A binder for this site on PTS permease has to cover exposed leucines and threonines on a helix while also accommodating the acidic and basic side chains around them. Burying greasy surface is generally favorable, but burying a polar group without a partner has a cost.

The target sequence: MITLLRVDHRLLHGQVAFSWTQYVGADCILIANDSVPEDELRKTTIKLAKPPSVKLVIKNINDAIEAIKSGVTDKYNLFIVVESVNDAWRIACAIGEIKSINLGGIKAKEGSKNISKAINLLPTEIEQLQQLVGKGVEVEIRQVPNDRKQLFTECV

The starting binder, a nanobody (VHH): QVQLVESGGGLVQAGGSLRLSCAASGFLDGIEVTAWFRRAPGKEREFVAAIFRSGDKTFYTDSVKGRFTISRDHAKNTVSLQMNSLRPEDTAVYYCAASESVSRTGDSQTYWGQGTRVTVSA

Computed backbone of the complex, before any changes:
């Protein structure tokens, strides 16, 4: 069962790895990213951030979607982390089970608009998230579990 | 762009010491981690040690704990690997790698040095 889909430009790092994994009751973390599976250093840094006693799986986006669709992940409390809104959108479009997306951290870049403290979105990313909202997906903003949940629709 | 240049490799007797340096140049603001990897003859490249920008937190592979120390000199933009109590199995080409989580274009990048050879004779 998918417990959370989180967008975080740092993927998995200390406080996020521990606090969110415990909060959602995850026993498996899936890092879905098209470059990390072939990037020795990024893979290593993610493995070093992993909470103890939690399974870590690193796959490209297409392989992550196929693993979920095949049912091999059904036995886990699955926490999914992606680097970008586009990657979250790709997964959410393919996996109808996804009803909520957490925006955790999205760094400012040229052309982006600050939507919340740690959330900076390009026009194309806003369009993707609005499409998902239109399909009944909740899009919420929290850096850590104890923050007040803020809806993306309240900020745009 | 980031460029990484390793130095300090050489031939040393078992039980000896070497200090490797990784000098970084270019646009360094986004670098979050710097690490050493090594490739022994006939083997795949493996992780040795890492130092993170935040708090200078360090990590080591089990076979080098207590013998190797990674450190960073912020003034010189260098990361060093002090290798003590060297063994013949530490013989490898040692590579420096650095990663940024987000570039100016929004893509993440990893940069690799050319490597420096370490030979530990019995």
């Amino acid at each position: 069962m998918i417990t959370l889909l989180r967008v975080d430009h740092r993927l998995l790092h200390g406080q996020v790895a521990f606090s969110w994994t415990q909060y959602v009751g995850a026993d498996c973390i899936l890092i879905a990213n098209d470059s990390v599976p072939e990037d020795e250093l990024r893979k290593t840094t993610i493995k070093l951030a992993k909470p103890p006693s939690v399974k870590l799986v690193i796959k490209n986006i297409n392989d992550a979607i196929e693993a979920i669709k095949s049912g091999v992940t059904d036995k886990y409390n699955l926490f999914i982390v992606v680097e970008s809104v586009n990657d979250a959108w790709r997964i959410a479009c393919a996996i109808g089970e996804i009803k909520s997306i957490n925006l955790g951290g999205i760094k400012a870049k040229e052309g982006s608009k600050n939507i919340s403290k740690a959330i900076n979105l390009l026009p194309t990313e806003i369009e993707q998230l609005q499409q998902l909202v239109g399909k009944g997906v909740e899009v919420e903003i929290r850096q850590v579990p104890n923050d007040r949940k803020q809806l993306f629709t309240e900020c745009v | 762009q980031v460029q990484l240049v390793e130095s300090g490799g050489g031939l040393v007797q078992a039980g000896g010491s070497l200090r490797l340096s990784c000098a970084a140049s270019g646009f360094l603001d986004g670098i979050e981690v710097t690490a050493w990897f090594r490739r022994a003859p006939g083997k795949e490249r493996e992780f040795v040690a890492a130092i993170f920008r935040s708090g200078d937190k360090t990590f080591y592979t089990d076979s080098v704990k207590g013998r190797f120390t990674i450190s960073r000199d912020h003034a010189k933009n260098t990361v060093s690997l002090q290798m003590n109590s060297l063994r013949p199995e530490d013989t490898a080409v040692y590579y420096c790698a650095a990663s940024e989580s987000v570039s100016r274009t929004g893509d993440s990048q990893t940069y690799w040095g050319q490597g420096t050879r370490v030979t530990v004779s019995a």

All structures and binding outcomes here come from a structure prediction model, and none is measured. Residues are numbered sequentially along each chain, not by an antibody scheme.

At the start, the binder's Val33, Phe37, Phe47, Phe52, Phe59, Ser99 and Trp112 line the target helix from Glu40 to Leu48. Binder Glu32 and Arg45 form salt bridges with target Arg10 and Glu40, respectively. Each mutant is compared with the parent sequence, meaning the best design so far.

## Mutant 1: S99F

S99F, in CDR3, lowers predicted affinity and is dropped. Ser99 rests against target Leu41, whereas with phenylalanine the model cannot place the binder reliably. A rigid aromatic ring may be too bulky for this spot.

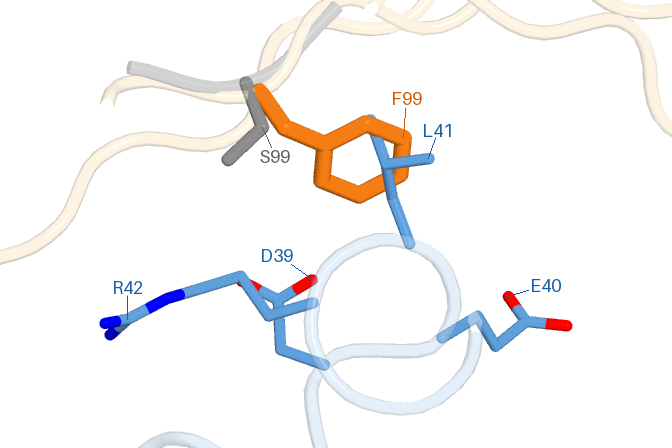
S99F laid onto the parent's pose, with the old side chain in gray, the new one in orange, and target Asp39, Glu40, Leu41 and Arg42 in blue. Only one of the repeated predictions is pictured each time, with dashes for its possible hydrogen bonds; the text goes by what most predictions agree on, which may be fewer bonds.

## Mutant 2: R104L

With R104L, the nanobody is less likely to bind, by the model, so the parent sequence stays. Arg104 in CDR3 only grazes target Lys109 and Glu110, yet the mutant has no dependable pose. Such faint contacts do not explain the loss.

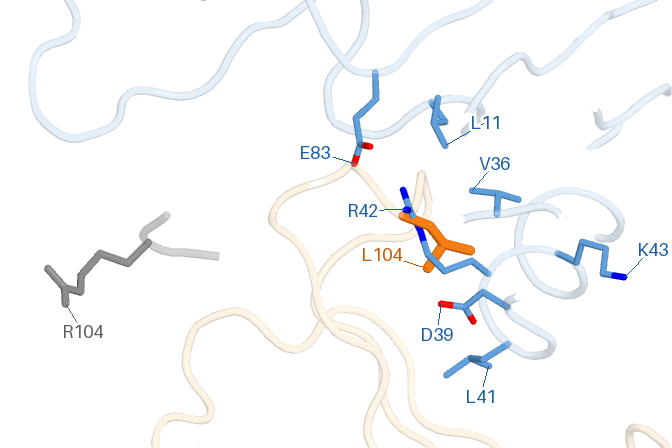
R104L laid onto the parent's pose, with target residues including Asp39, Arg42 and Glu83.

## Mutant 3: S99L

Predicted affinity is far higher with S99L, and this mutant becomes the parent sequence. Where serine reaches only target Leu41, leucine also meets Arg42 and Thr45. Elsewhere, binder Arg45 settles against target Glu40, and binder Val102 loses contact with target His9. Leucine probably fills space that serine leaves empty, in a shape that fits better than phenylalanine's flat ring.

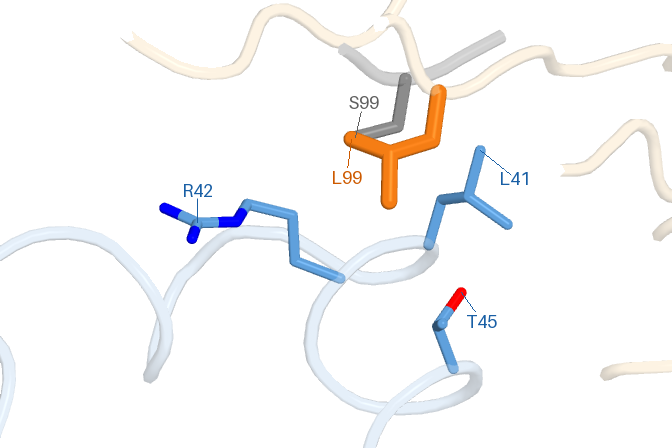
S99L with target Leu41, Arg42 and Thr45.

## Mutant 4: S108Y

S108Y leaves predicted affinity about the same and is not kept. Ser108 in CDR3 lies against target Arg42, but the mutant docks differently, with Tyr108 against target Lys47 and Lys50. The tie therefore says little about whether tyrosine fits the original arrangement.

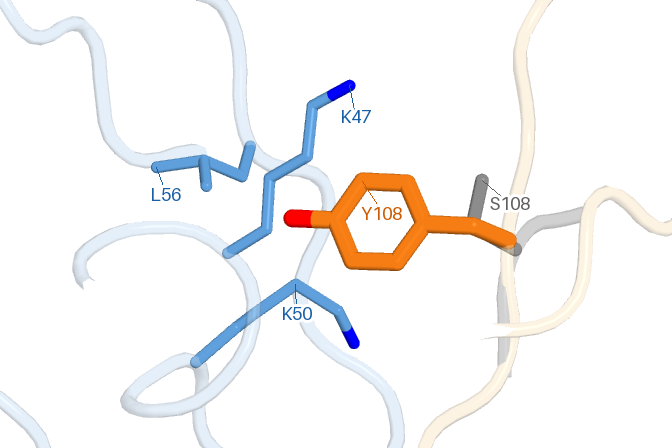
S108Y with target Lys47, Lys50 and Leu56, the parent laid onto the new pose.

## Mutant 5: S101I

The model finds S101I about as likely to bind as the parent sequence, which stays. In CDR3, isoleucine turns serine's glancing touch on target Lys107 into fuller contact, while binder Leu99 loses target Thr45. The gain and loss may cancel.

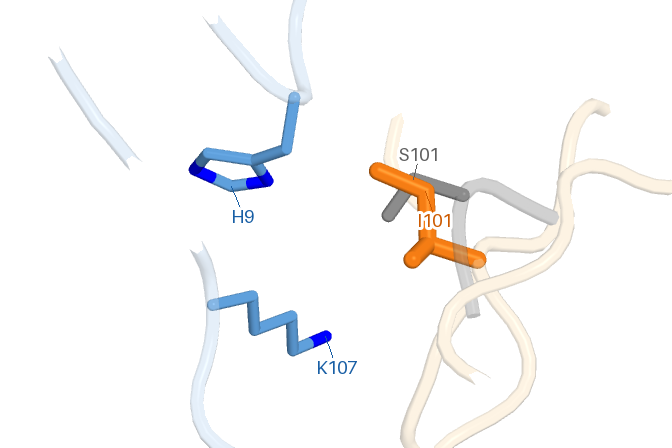
S101I with target His9 and Lys107, the parent laid onto the new pose.

## Mutant 6: F52S

F52S sharply lowers predicted affinity and is discarded. Phe52 in CDR2 covers target Thr45 and Leu48, and with serine no convincing complex emerges. A small hydroxyl side chain presumably cannot replace the ring's broad nonpolar surface.

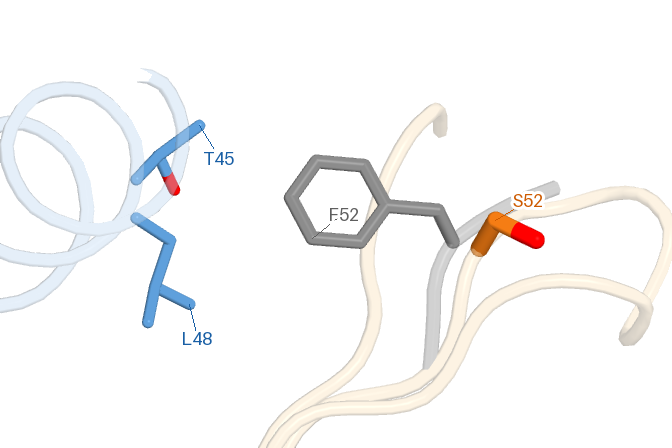
F52S laid onto the parent's pose, with target Thr45 and Leu48.

## Mutant 7: F59L

By the model, F59L is far less likely to bind, so Phe59 stays. This CDR2 ring leans on target Leu48, and replacing it leaves the binder's placement uncertain. Leucine is also hydrophobic, which suggests that the ring's reach or shape matters here.

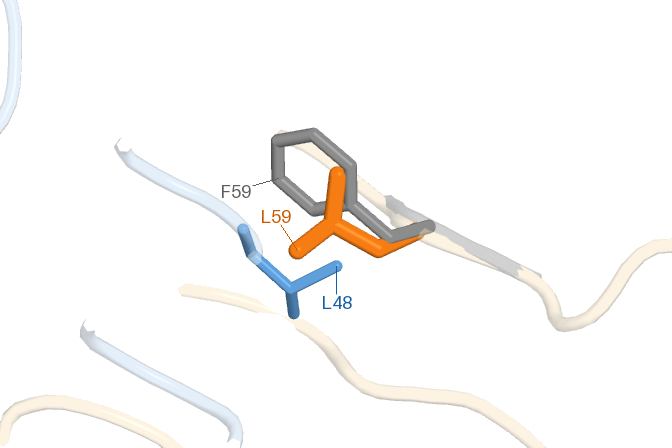
F59L laid onto the parent's pose, with target Leu48.

## Mutant 8: E32D and A97N

Together, E32D and A97N give much lower predicted affinity, and neither is kept. In the parent sequence, Glu32 in CDR1 pairs with target Arg10, and Ala97 in CDR3 touches target Leu41. The mutant has no reliable pose. Aspartate may be too short for the salt bridge, or asparagine too large and polar beside the leucine, but the effects cannot be separated.

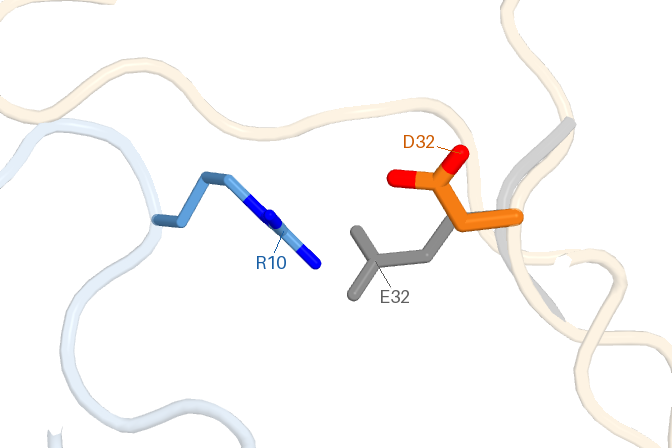
E32D laid onto the parent's pose, with target Arg10.

## Mutant 9: T105E

Predicted affinity falls with T105E, leaving the parent sequence unchanged. Thr105 in CDR3 brushes target Lys109. Glutamate could in principle pair with that lysine, but it makes no lasting contact with the target. So small a difference does not clearly account for the drop.

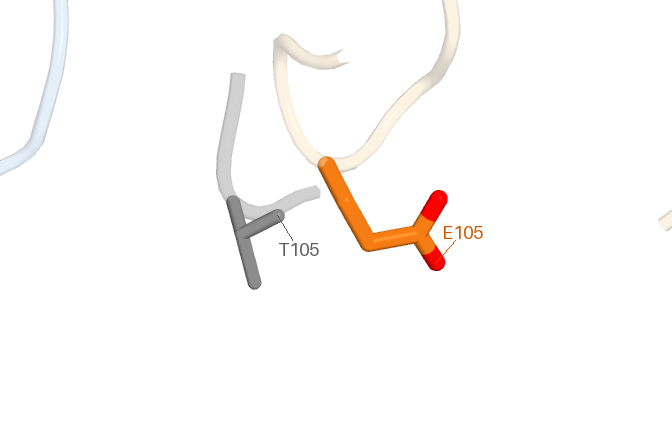
T105E, with no target residue close enough to be drawn.

## Mutant 10: V102G and D107S

The CDR3 pair V102G and D107S makes binding more likely, by the model, and both enter the parent sequence. Val102 rests against target Lys107, whereas Gly102 hydrogen-bonds to it through the backbone. Asp107 on the binder has no stable target partner, while its replacement, Ser107, lightly touches target Glu83.

Glycine may let the loop adopt a shape suited to that hydrogen bond, and removing aspartate may ease repulsion near Glu83. Either mutation, or both, could be responsible.

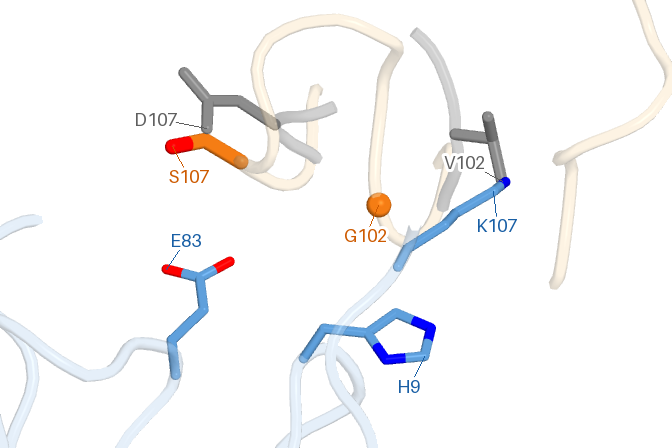
V102G and D107S with target His9, Glu83 and Lys107.

## Mutant 11: T105E and S108Q

Combining T105E with S108Q makes little difference to predicted affinity, and the pair is set aside. Glu105 again loses the faint contact with target Lys109. Binder position 108 trades a backbone hydrogen bond to target Glu83 for contact with target Arg10.

Elsewhere, binder Asp29 gains a salt bridge to target Lys107, binder Ser107 a hydrogen bond to target Glu83, and binder Thr110 contact with target Arg42. These gains may simply offset the losses.

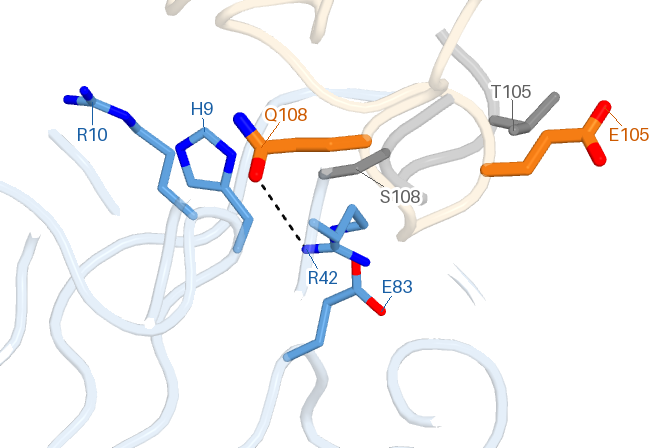
S108Q and T105E with target His9, Arg10, Arg42 and Glu83.

## Mutant 12: F52N and T105S

Predicted affinity is far lower with F52N and T105S, so both are dropped. The parent's Phe52 covers target Thr45 and Leu48, and its Thr105 skims target Lys109, while the mutant cannot be docked with confidence. Losing the ring is the likelier cause, given F52S, though T105S may contribute.

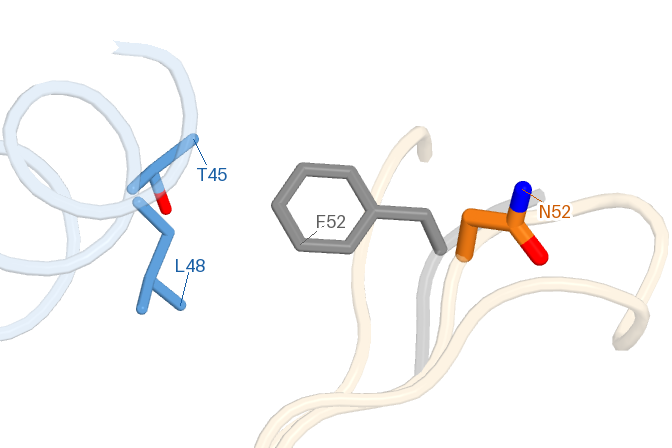
F52N laid onto the parent's pose, with target Thr45 and Leu48.

## Mutant 13: S108E

S108E makes the nanobody much less likely to bind, by the model, and is not carried forward. Ser108's backbone hydrogen bond to target Glu83 gives way to a different pose, in which Glu108 forms a salt bridge with target Lys47. Repulsion from Glu83 is a plausible cause, since the mutants with uncharged tyrosine or glutamine here hold level with their parents.

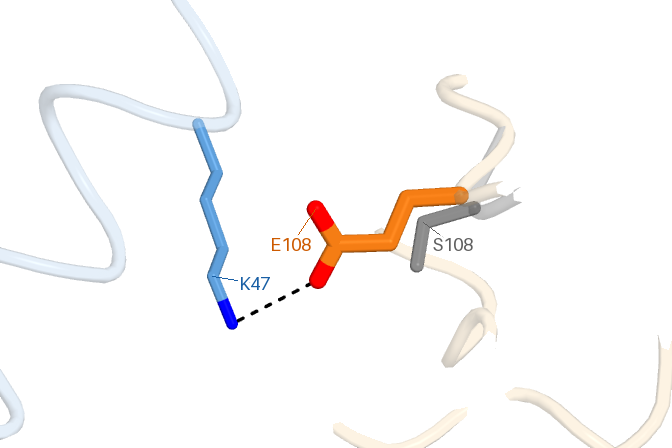
S108E with target Lys47, the parent laid onto the new pose.

## Mutant 14: V33N

V33N raises predicted affinity and joins the parent sequence. Val33 in CDR1 sits against target Thr45, and asparagine makes a hydrogen bond to it instead. Threonine carries a hydroxyl as well as a methyl group, so a polar partner may satisfy it better while binder Phe52 and Leu99 supply nonpolar cover.

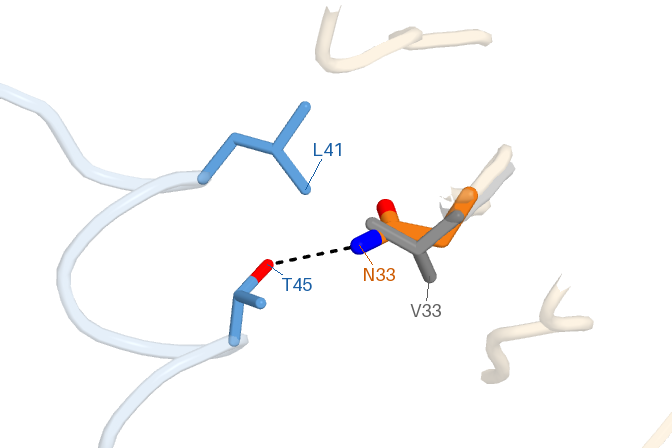
V33N with target Leu41 and Thr45.

## Mutant 15: S101E

With S101E, predicted affinity drops steeply, and the parent sequence stands. Ser101 makes a backbone hydrogen bond to target Lys107, but the glutamate mutant finds no trustworthy pose. Isoleucine is tolerated here in an earlier parent, so charge seems a likelier problem than size, although the contacts do not show why.

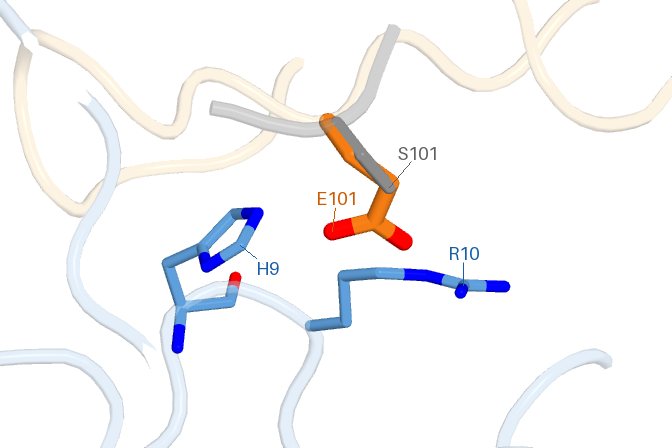
S101E laid onto the parent's pose, with target His9 and Arg10.

## What this target wants

The best design overall is mutant 14, which carries V33N, S99L, V102G and D107S. Its interface is confidently modelled, and its predicted affinity is far higher than that of the start.

Its sequence: QVQLVESGGGLVQAGGSLRLSCAASGFLDGIENTAWFRRAPGKEREFVAAIFRSGDKTFYTDSVKGRFTISRDHAKNTVSLQMNSLRPEDTAVYYCAALESGSRTGSSQTYWGQGTRVTVSA

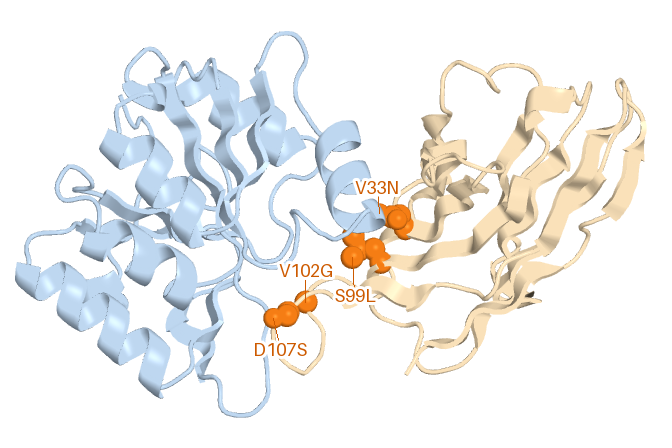
The final complex, with the target in pale blue, the binder in pale orange and the side chains that differ from the start as orange spheres.

The predictions favor well-fitted hydrophobic cover for the target helix. That means aromatic rings at binder positions 52 and 59 over target Leu48, and leucine at binder position 99 against target Leu41, Arg42 and Thr45. The framework's Phe37, Phe47 and Trp112 extend this cover, though no mutant tests them.

Around that core, the favored design supplies polar partners. Binder Asn33 hydrogen-bonds to target Thr45, and binder Thr110 to target Asp39, while binder Glu32 and Arg45 keep their salt bridges. Small CDR3 residues make backbone hydrogen bonds: Ser101 and Gly102 to target Lys107, and Ser108 to target Glu83.

In the binder, the predictions argue against removing the rings at 52 or 59, placing phenylalanine at 99, swapping Arg104 for leucine, or combining E32D with A97N. They also disfavor adding glutamate at 101, at 108 or, on its own, at 105, even with basic target residues nearby.